Antibody contacts with osmotically-inducible protein Y

A phenylalanine near the end of a helix is the most conspicuous residue of this site on bacterial osmotically-inducible protein Y. The helix is followed by a loop and then a strand bearing two aspartates. All structures here are predicted, and each effect comes from comparing computed interfaces, without experimental measurement.

The target sequence is: MRNSYRKWMIVMIMVTFMAGLMACQTPAGRSAGGVVDDSTITSKVKAKLFGDESLSGFAIDVDTFKGEVTLTGGVKTEADIQHATELAKQVEGVKNVNNFLKVKK

The starting antibody variable domains are: VH: EVQLVESGGGLVQPGGSLRLSCAASGFTSDRGITHWVRQAPGKGLEWVASISLGNDNTYYADSVKGRFTISADTSKNTAYLQMNSLRAEDTAVYYCARLDVVMTTLELTYYWGQGTLVTVSS VL: DIQMTQSPSSLSASVGDRVTITCRASQSFPSDLAWYQQKPGKAPKLLIYSSAILASGVPSRFSGSRSGTDFTLTISSLQPEDFATYYCQQMRRFLITFGEGTKVEIK

Computed backbone of the complex, before any changes:
Amino acid sequence: MRNSYRKWMIVMIMVTFMAGLMACQTPAGRSAGGVVDDSTITSKVKAKLFGDESLSGFAIDVDTFKGEVTLTGGVKTEADIQHATELAKQVEGVKNVNNFLKVKK
Amino acid sequence: EVQLVESGGGLVQPGGSLRLSCAASGFTSDRGITHWVRQAPGKGLEWVASISLGNDNTYYADSVKGRFTISADTSKNTAYLQMNSLRAEDTAVYYCARLDVVMTTLELTYYWGQGTLVTVSS
Amino acid sequence: DIQMTQSPSSLSASVGDRVTITCRASQSFPSDLAWYQQKPGKAPKLLIYSSAILASGVPSRFSGSRSGTDFTLTISSLQPEDFATYYCQQMRRFLITFGEGTKVEIK
């Protein structure tokens, strides 16, 4: 991977740092019945992808920040890219899916 | 009820070979990721290899590439670690571990065996 | 490759103390971090997964949190059975990295 990839990894690390700060804290607006936190969203999205026949064998990274899910990694087909977004959106609390999946072999 | 049992450990000379087995029972899914993780005496945990049961993709730590091969036989619910060209630094307890999903709750779970000892010495 | 720097390497504490252990990811974008407890001669036991989710059957005195690339395991009131070695574990693209471990000893 070229120097450009390392620079983009640094930017992604900074975004993850901000997401981590927000995702791991108890929000001031927390209520007994309402808030689905980012760790739960991440876990449920991973479970959906892991349980899917076409996606379960592929290394997909899932990260969540304030309901914004980011998917990175490789899948088999272009249709799998769209399918992963559809599954992620089914999880309660997901506001948007940023899909950076790429087709691998 | 869910169980992972490692076997195949023992004493072997440097340059020798062993095959470890990880027998799984009680799992409700044929999908999963099986890992081998080792722990040298008095040391921390070190990942060795992984296999995705859905597509047989394999992944290896640099320290074992070219010497170790992970495989699976889903009809026997068993994963294997073939270890060739063994060295003294491969001496460790070898655990198998499996990531699985409880589909009714979408919870991720990790199961570990109790380990099998591999000793590489003359 | 992702490096996990775990600190401290050891600590001494008394029953009832609040204990904090930290793992820092070097440069990667970890999608999952787990915390394990291991006692001598035993397999690791999962405590926390997805940075903050308590595994089934684990006492509520254990908690996990994340701040950027820093991940923290907290034991709010240490009990006699909690004297053990603790490891963080990160997995990205099925490549797994463990922290070096933190030994929690009785003071």

Numbering runs sequentially along each chain. Initially, the heavy chain covers target Ala47, Phe50 and Gly51, while the light chain forms salt bridges to target Lys46 and Asp61. Each round mutates the template, meaning the best design so far.

(1) Heavy-chain N55R and L99F replace an asparagine that grazes target Gly57 and Phe58 and a leucine resting on target Phe50. The pair scores above the starting design and becomes the template. In a shifted pose, Arg55 hydrogen-bonds to the target backbone at Glu53, Ser54 and Ser56, while Phe99 keeps the Phe50 contact. Arginine suits a loop offering several carbonyls, and aromatic rings pair well, but neither mutation is tested alone.

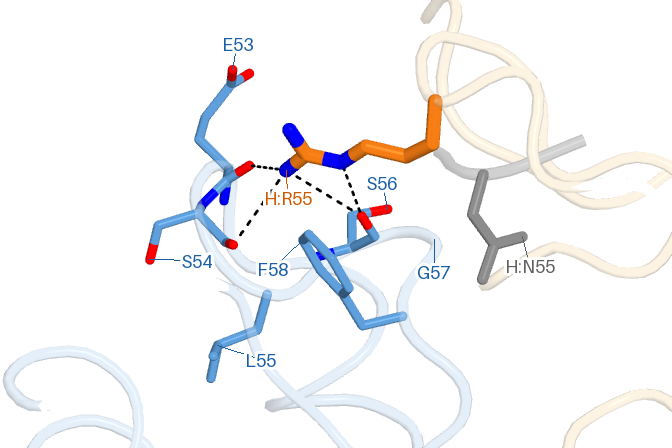
Heavy-chain N55R beside the target loop from Glu53 to Phe58, with the old side chain gray, the new one orange and target residues blue. Dashes in these pictures mark polar contacts in a single prediction; the description keeps to bonds found in a majority of the models.

(2) Light-chain R92N replaces an arginine that forms a salt bridge with target Asp61. The result is a predicted loss, and the template stands. The variant cannot be placed reliably on the target, suggesting that this charge pair helps anchor the antibody.

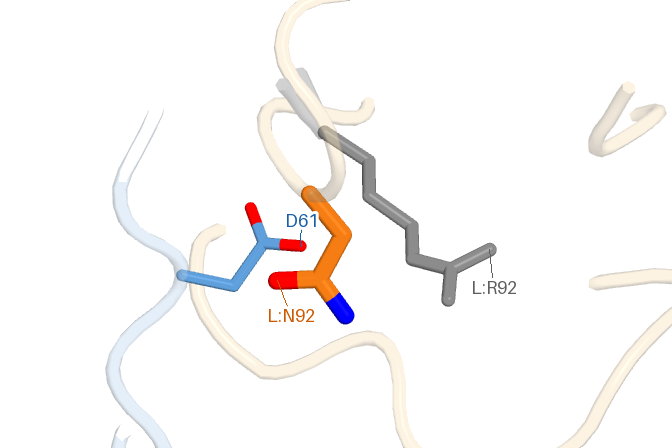
Light-chain R92N near target Asp61, overlaid on the earlier pose.

(3) Heavy-chain R31I and G32K alter two neighbours of target Phe50, which the arginine contacts and the glycine only brushes. The variant scores below the template and is dropped. Lys32 reaches target Phe50 and Ser56, but Ile31 makes no stable contact, and heavy-chain Arg55 loses its bond to Ser56. The added bulk at position 32 may displace the antibody, though either mutation could be responsible.

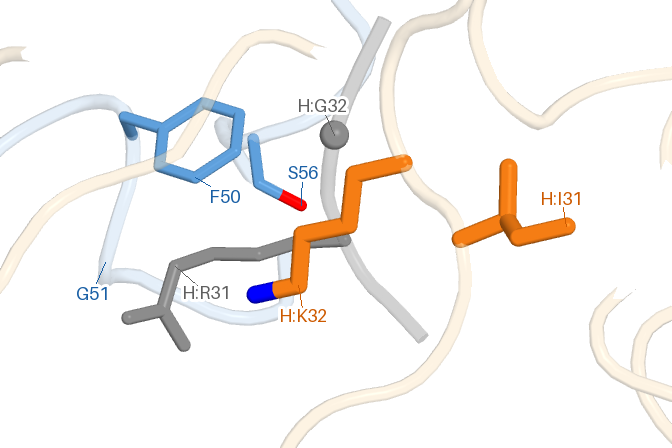
Heavy-chain R31I and G32K near target Phe50, Gly51 and Ser56, with the old binder overlaid on the new pose.

(4) Light-chain L95R changes a leucine with no persistent target contact. It brings a predicted gain and is carried forward. The arginine also makes no lasting contact, and as the pose shifts, light-chain Ile53 leaves target Thr40. The contacts do not explain the improvement.

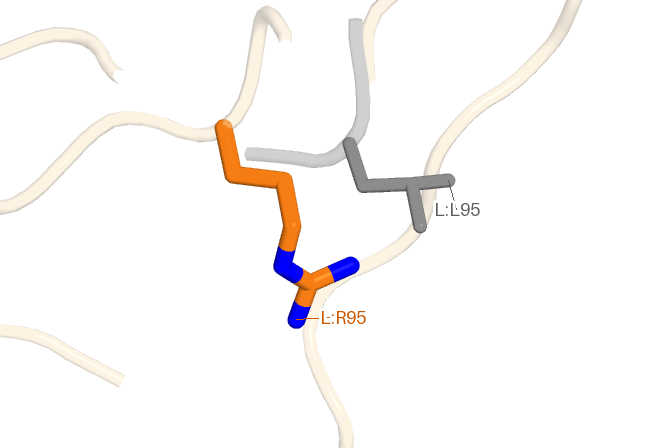
Light-chain L95R, with no target residue close enough to be drawn.

(5) Heavy-chain F99R and L108I replace the ring against target Phe50 and a leucine against target Lys46 and Ala47. Scoring below the template, the pair is discarded. Both new residues touch Phe50, but heavy-chain Ile33 loses it and position 108 leaves Lys46 and Ala47. A charge and a differently branched side chain may together fit this largely nonpolar patch less well.

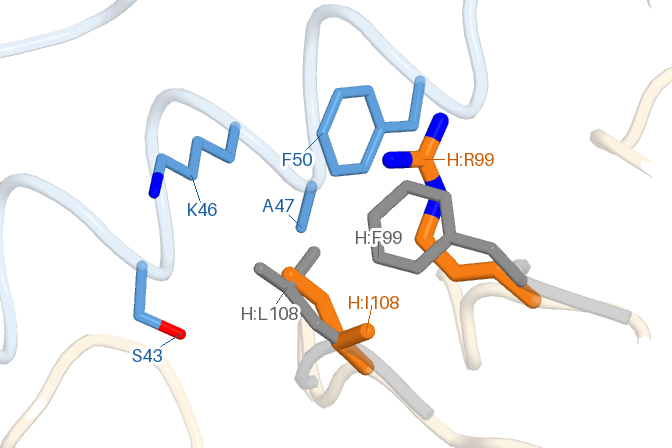
Heavy-chain F99R and L108I near target Lys46, Ala47 and Phe50, with the old binder overlaid on the new pose.

(6) Heavy-chain R31K shortens a residue that touches target Phe50 and makes a backbone hydrogen bond with target Ser56. The variant scores level with the template, which is retained. Lys31 stays near Ser56 and forms a salt bridge with target Glu53, which plausibly just offsets the contacts surrendered.

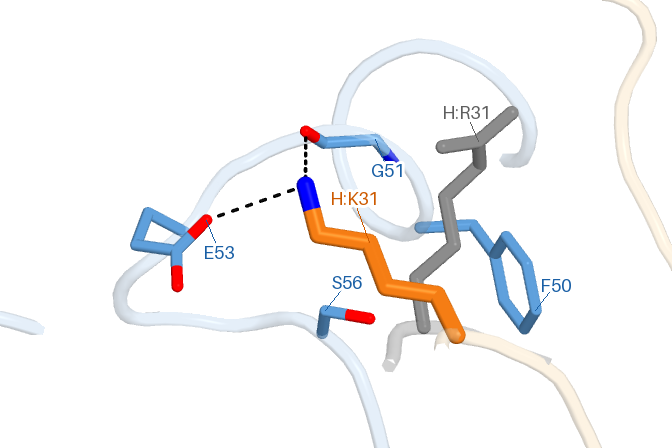
Heavy-chain R31K among target Phe50, Glu53 and Ser56.

(7) Light-chain I53H replaces an isoleucine lying lightly against target Ser39, Thr40 and Ser43. A predicted loss follows, so isoleucine stays. Histidine settles on Thr40, but the pose moves, breaking hydrogen bonds from light-chain Ser50 to target Ser39 and from light-chain Arg93 to target Thr72. The ring may be awkward to accommodate beside the helix.

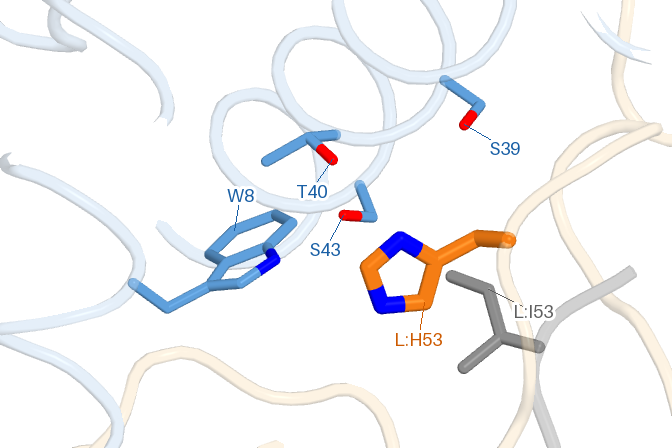
Light-chain I53H beside target Ser39, Thr40 and Ser43.

(8) Heavy-chain L106F enlarges a leucine touching target Lys44 and Ala47, while light-chain R92G removes the side chain paired with target Asp61. The combination scores far below the template and is rejected. No dependable binding arrangement emerges. Loss of the salt bridge is a likely contributor, given round 2, and the effect of Phe106 cannot be separated.

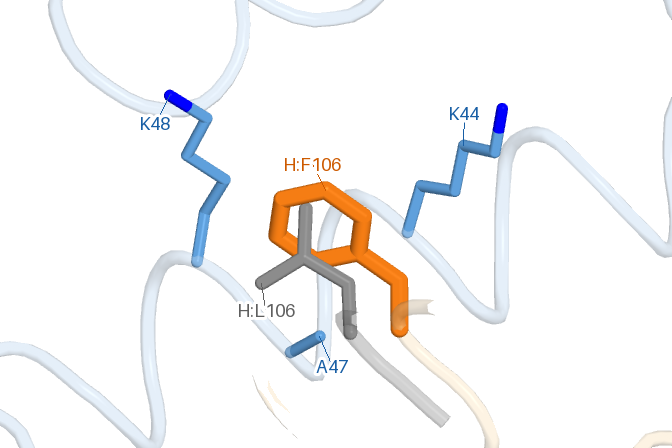
Heavy-chain L106F near target Lys44, Ala47 and Lys48.

(9) Light-chain R93Q replaces an arginine that contacts target Ala59, hydrogen-bonds to target Thr72, and holds target Asp61 by a salt bridge and a backbone hydrogen bond. The mutation scores above the template and is adopted. Gln93 gives up Thr72 and the salt bridge, but keeps the backbone bond and adds hydrogen bonds to Asp61 and the Ala59 backbone. An amide both donates and accepts, which probably suits this strand edge, where light-chain Arg92 already supplies a positive charge.

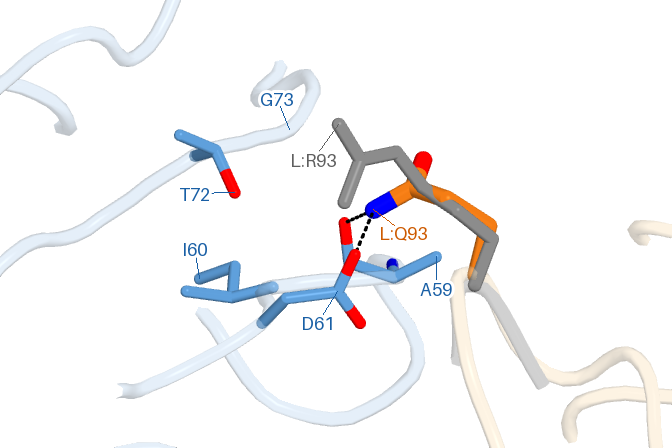
Light-chain R93Q beside target Ala59, Asp61 and Thr72.

(10) Light-chain A52Q and F94Y alter an alanine just reaching target Ser39 and a phenylalanine lying across target Gly57, Phe58 and Ala59. Together they give a predicted loss and are set aside. Gln52 hydrogen-bonds to Ser39 and Tyr94 to the Phe58 backbone, but Tyr94 leaves Gly57 and light-chain Ser50 leaves target Ser43. The new bonds may not repay the looser fit.

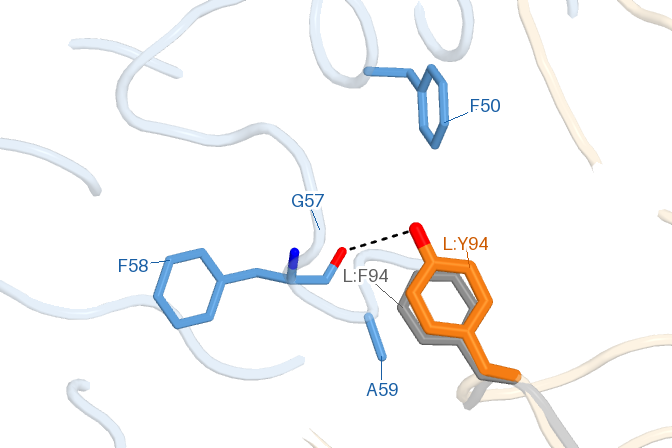
Light-chain F94Y near target Gly57, Phe58 and Ala59, with the old binder overlaid on the new pose.

(11) Heavy-chain S52F replaces a serine that sits against target Gly57 and hydrogen-bonds to its backbone. The predicted loss is large, and serine is kept. The ring touches target Phe50, Ser56 and Gly57 but cannot make the hydroxyl's bond, and heavy-chain Arg55 loses target Ser54, Gly57 and Phe58. The space appears to favor a small polar residue.

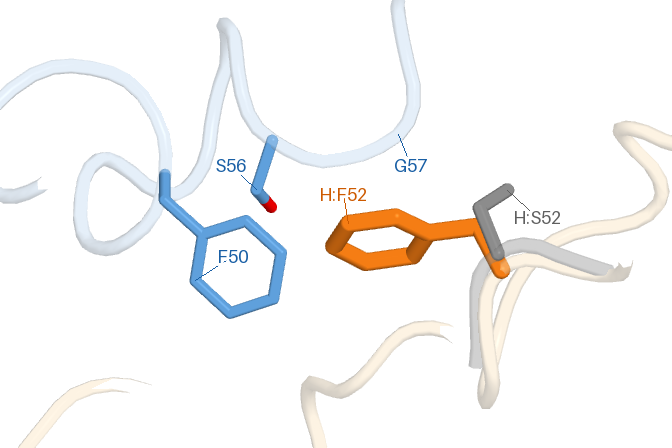
Heavy-chain S52F near target Phe50, Ser56 and Gly57, with the old binder overlaid on the new pose.

(12) Heavy-chain E107D changes a glutamate without stable target contact, and light-chain F94N removes the ring over target Gly57, Phe58 and Ala59. The score is essentially unchanged, and neither is adopted. Asp107 forms a salt bridge with target Lys44, while Asn94 retains only Ala59, so opposing effects may cancel.

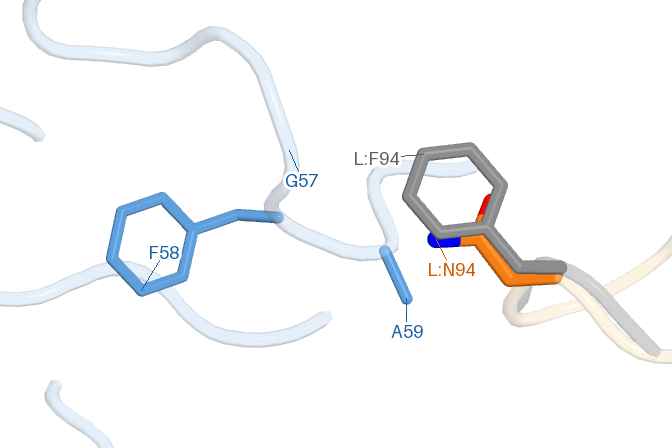
Light-chain F94N near target Gly57, Phe58 and Ala59, with the old binder overlaid on the new pose.

(13) Heavy-chain G32S and light-chain Y49S, the latter in the framework, change residues that skim target Phe50 and Ser43, respectively. The variant ties with the template and is not kept. Ser32 remains marginal and Ser49 makes no lasting contact, consistent with both positions being peripheral.

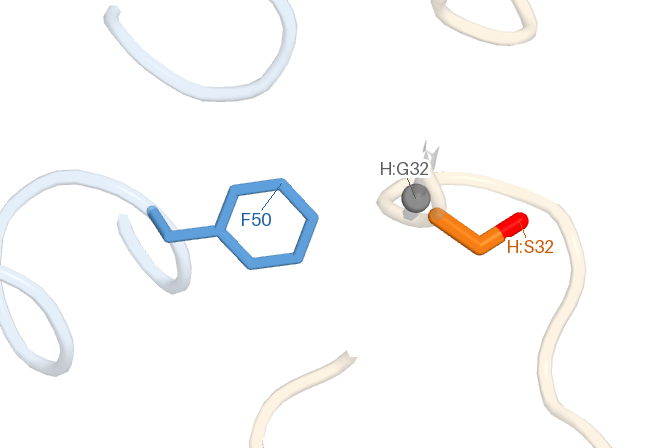
Heavy-chain G32S beside target Phe50.

(14) Heavy-chain S52L and light-chain R92K replace the serine bonded to target Gly57 and the arginine paired with target Asp61. This design falls far below the template and is abandoned. Both residues still touch their partners, but the hydrogen bond and salt bridge are gone, and heavy-chain Arg55 loses target Ser54 and Phe58. Lysine keeps the charge yet apparently lacks the necessary reach or geometry, although the two mutations' shares are unknown.

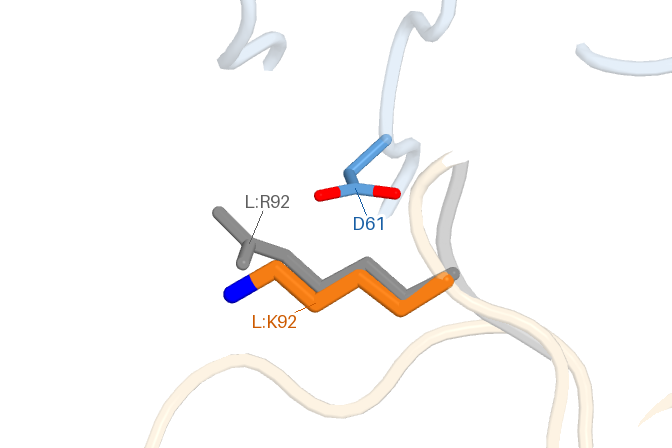
Light-chain R92K beside target Asp61, with the old binder overlaid on the new pose.

(15) Heavy-chain N57M replaces an asparagine at the fringe of target Gly57 and Phe58, and light-chain Q93Y replaces the glutamine bonded to target Ala59 and Asp61. The prediction is a loss, leaving the template in place. Met57 rests on Phe58, and Tyr93 extends to target Thr72 and Gly73. Tyrosine keeps the backbone bond to Asp61 but forfeits glutamine's other two hydrogen bonds, which may matter more than its wider coverage.

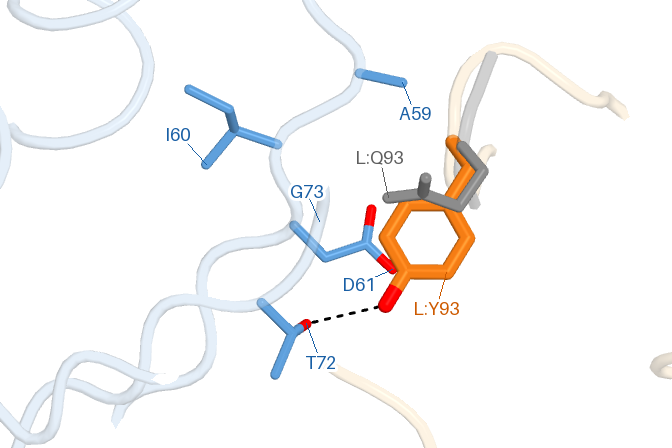
Light-chain Q93Y beside target Ala59, Asp61, Thr72 and Gly73.

(16) Heavy-chain M103L exchanges the methionine covering target Gly51. It makes no appreciable difference, and methionine remains. Leucine covers the same glycine, suggesting that either nonpolar side chain suffices.

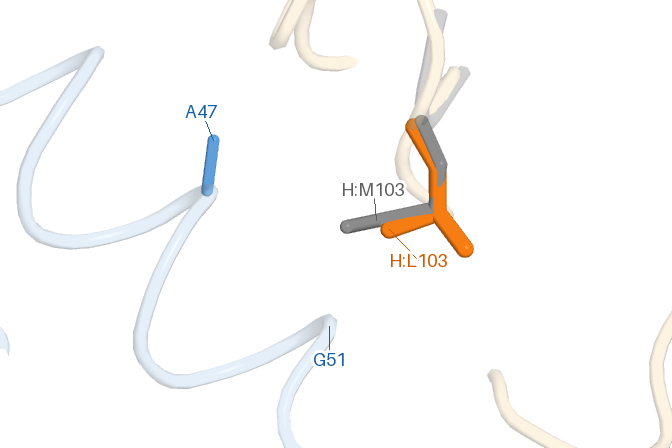
Heavy-chain M103L near target Ala47 and Gly51.

(17) Heavy-chain S52E puts an acid in place of the serine hydrogen-bonded to target Gly57. It scores below the template and is not retained. Glu52 makes only glancing contacts, and heavy-chain Arg55 loses target Ser54, Ser56 and Gly57. Like phenylalanine and leucine, glutamate is larger than serine and fails to reproduce its bond, which probably unsettles the neighbouring arginine.

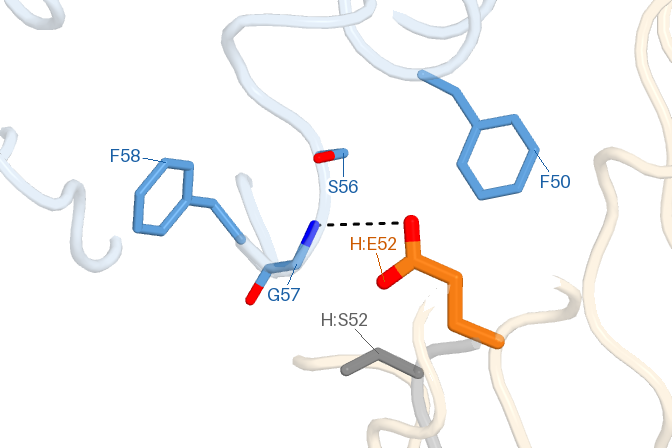
Heavy-chain S52E near target Phe50, Ser56 and Gly57, with the old binder overlaid on the new pose.

The best design is that of round 9, carrying heavy-chain N55R and L99F and light-chain L95R and R93Q. It scores far above the starting antibody, and its interface is predicted with moderate confidence.

Its sequences are: VH: EVQLVESGGGLVQPGGSLRLSCAASGFTSDRGITHWVRQAPGKGLEWVASISLGRDNTYYADSVKGRFTISADTSKNTAYLQMNSLRAEDTAVYYCARFDVVMTTLELTYYWGQGTLVTVSS VL: DIQMTQSPSSLSASVGDRVTITCRASQSFPSDLAWYQQKPGKAPKLLIYSSAILASGVPSRFSGSRSGTDFTLTISSLQPEDFATYYCQQMRQFRITFGEGTKVEIK

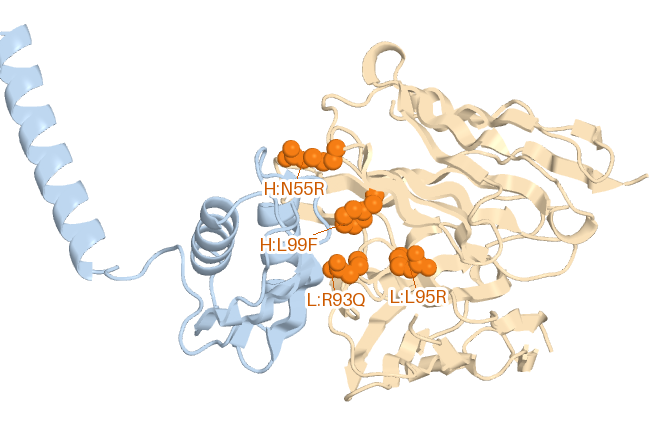
The final complex, with the target pale blue, the binder pale orange and side chains that differ from the start as orange spheres.

The predictions favor nonpolar cover over target Ala47, Phe50 and Gly51, supplied by heavy-chain Ile33, Phe99, Val101, Leu106, Leu108 and either methionine or leucine at 103. Along the target loop, they favor backbone hydrogen bonds from a small serine at heavy-chain 52 and a long arginine at heavy-chain 55. At target Asp61, they favor arginine at light-chain 92 beside a neutral glutamine at 93. Light-chain Asp32 and Arg66 also pair with target Lys46 and Asp63, though neither is varied, and arginine at light-chain 95 is preferred for no evident contact reason.

The predictions argue against enlarging heavy-chain Ser52, replacing light-chain Arg92 or placing histidine at light-chain 53. They also discourage adding contacts at the expense of the existing hydrogen bonds to the target's loop and strand.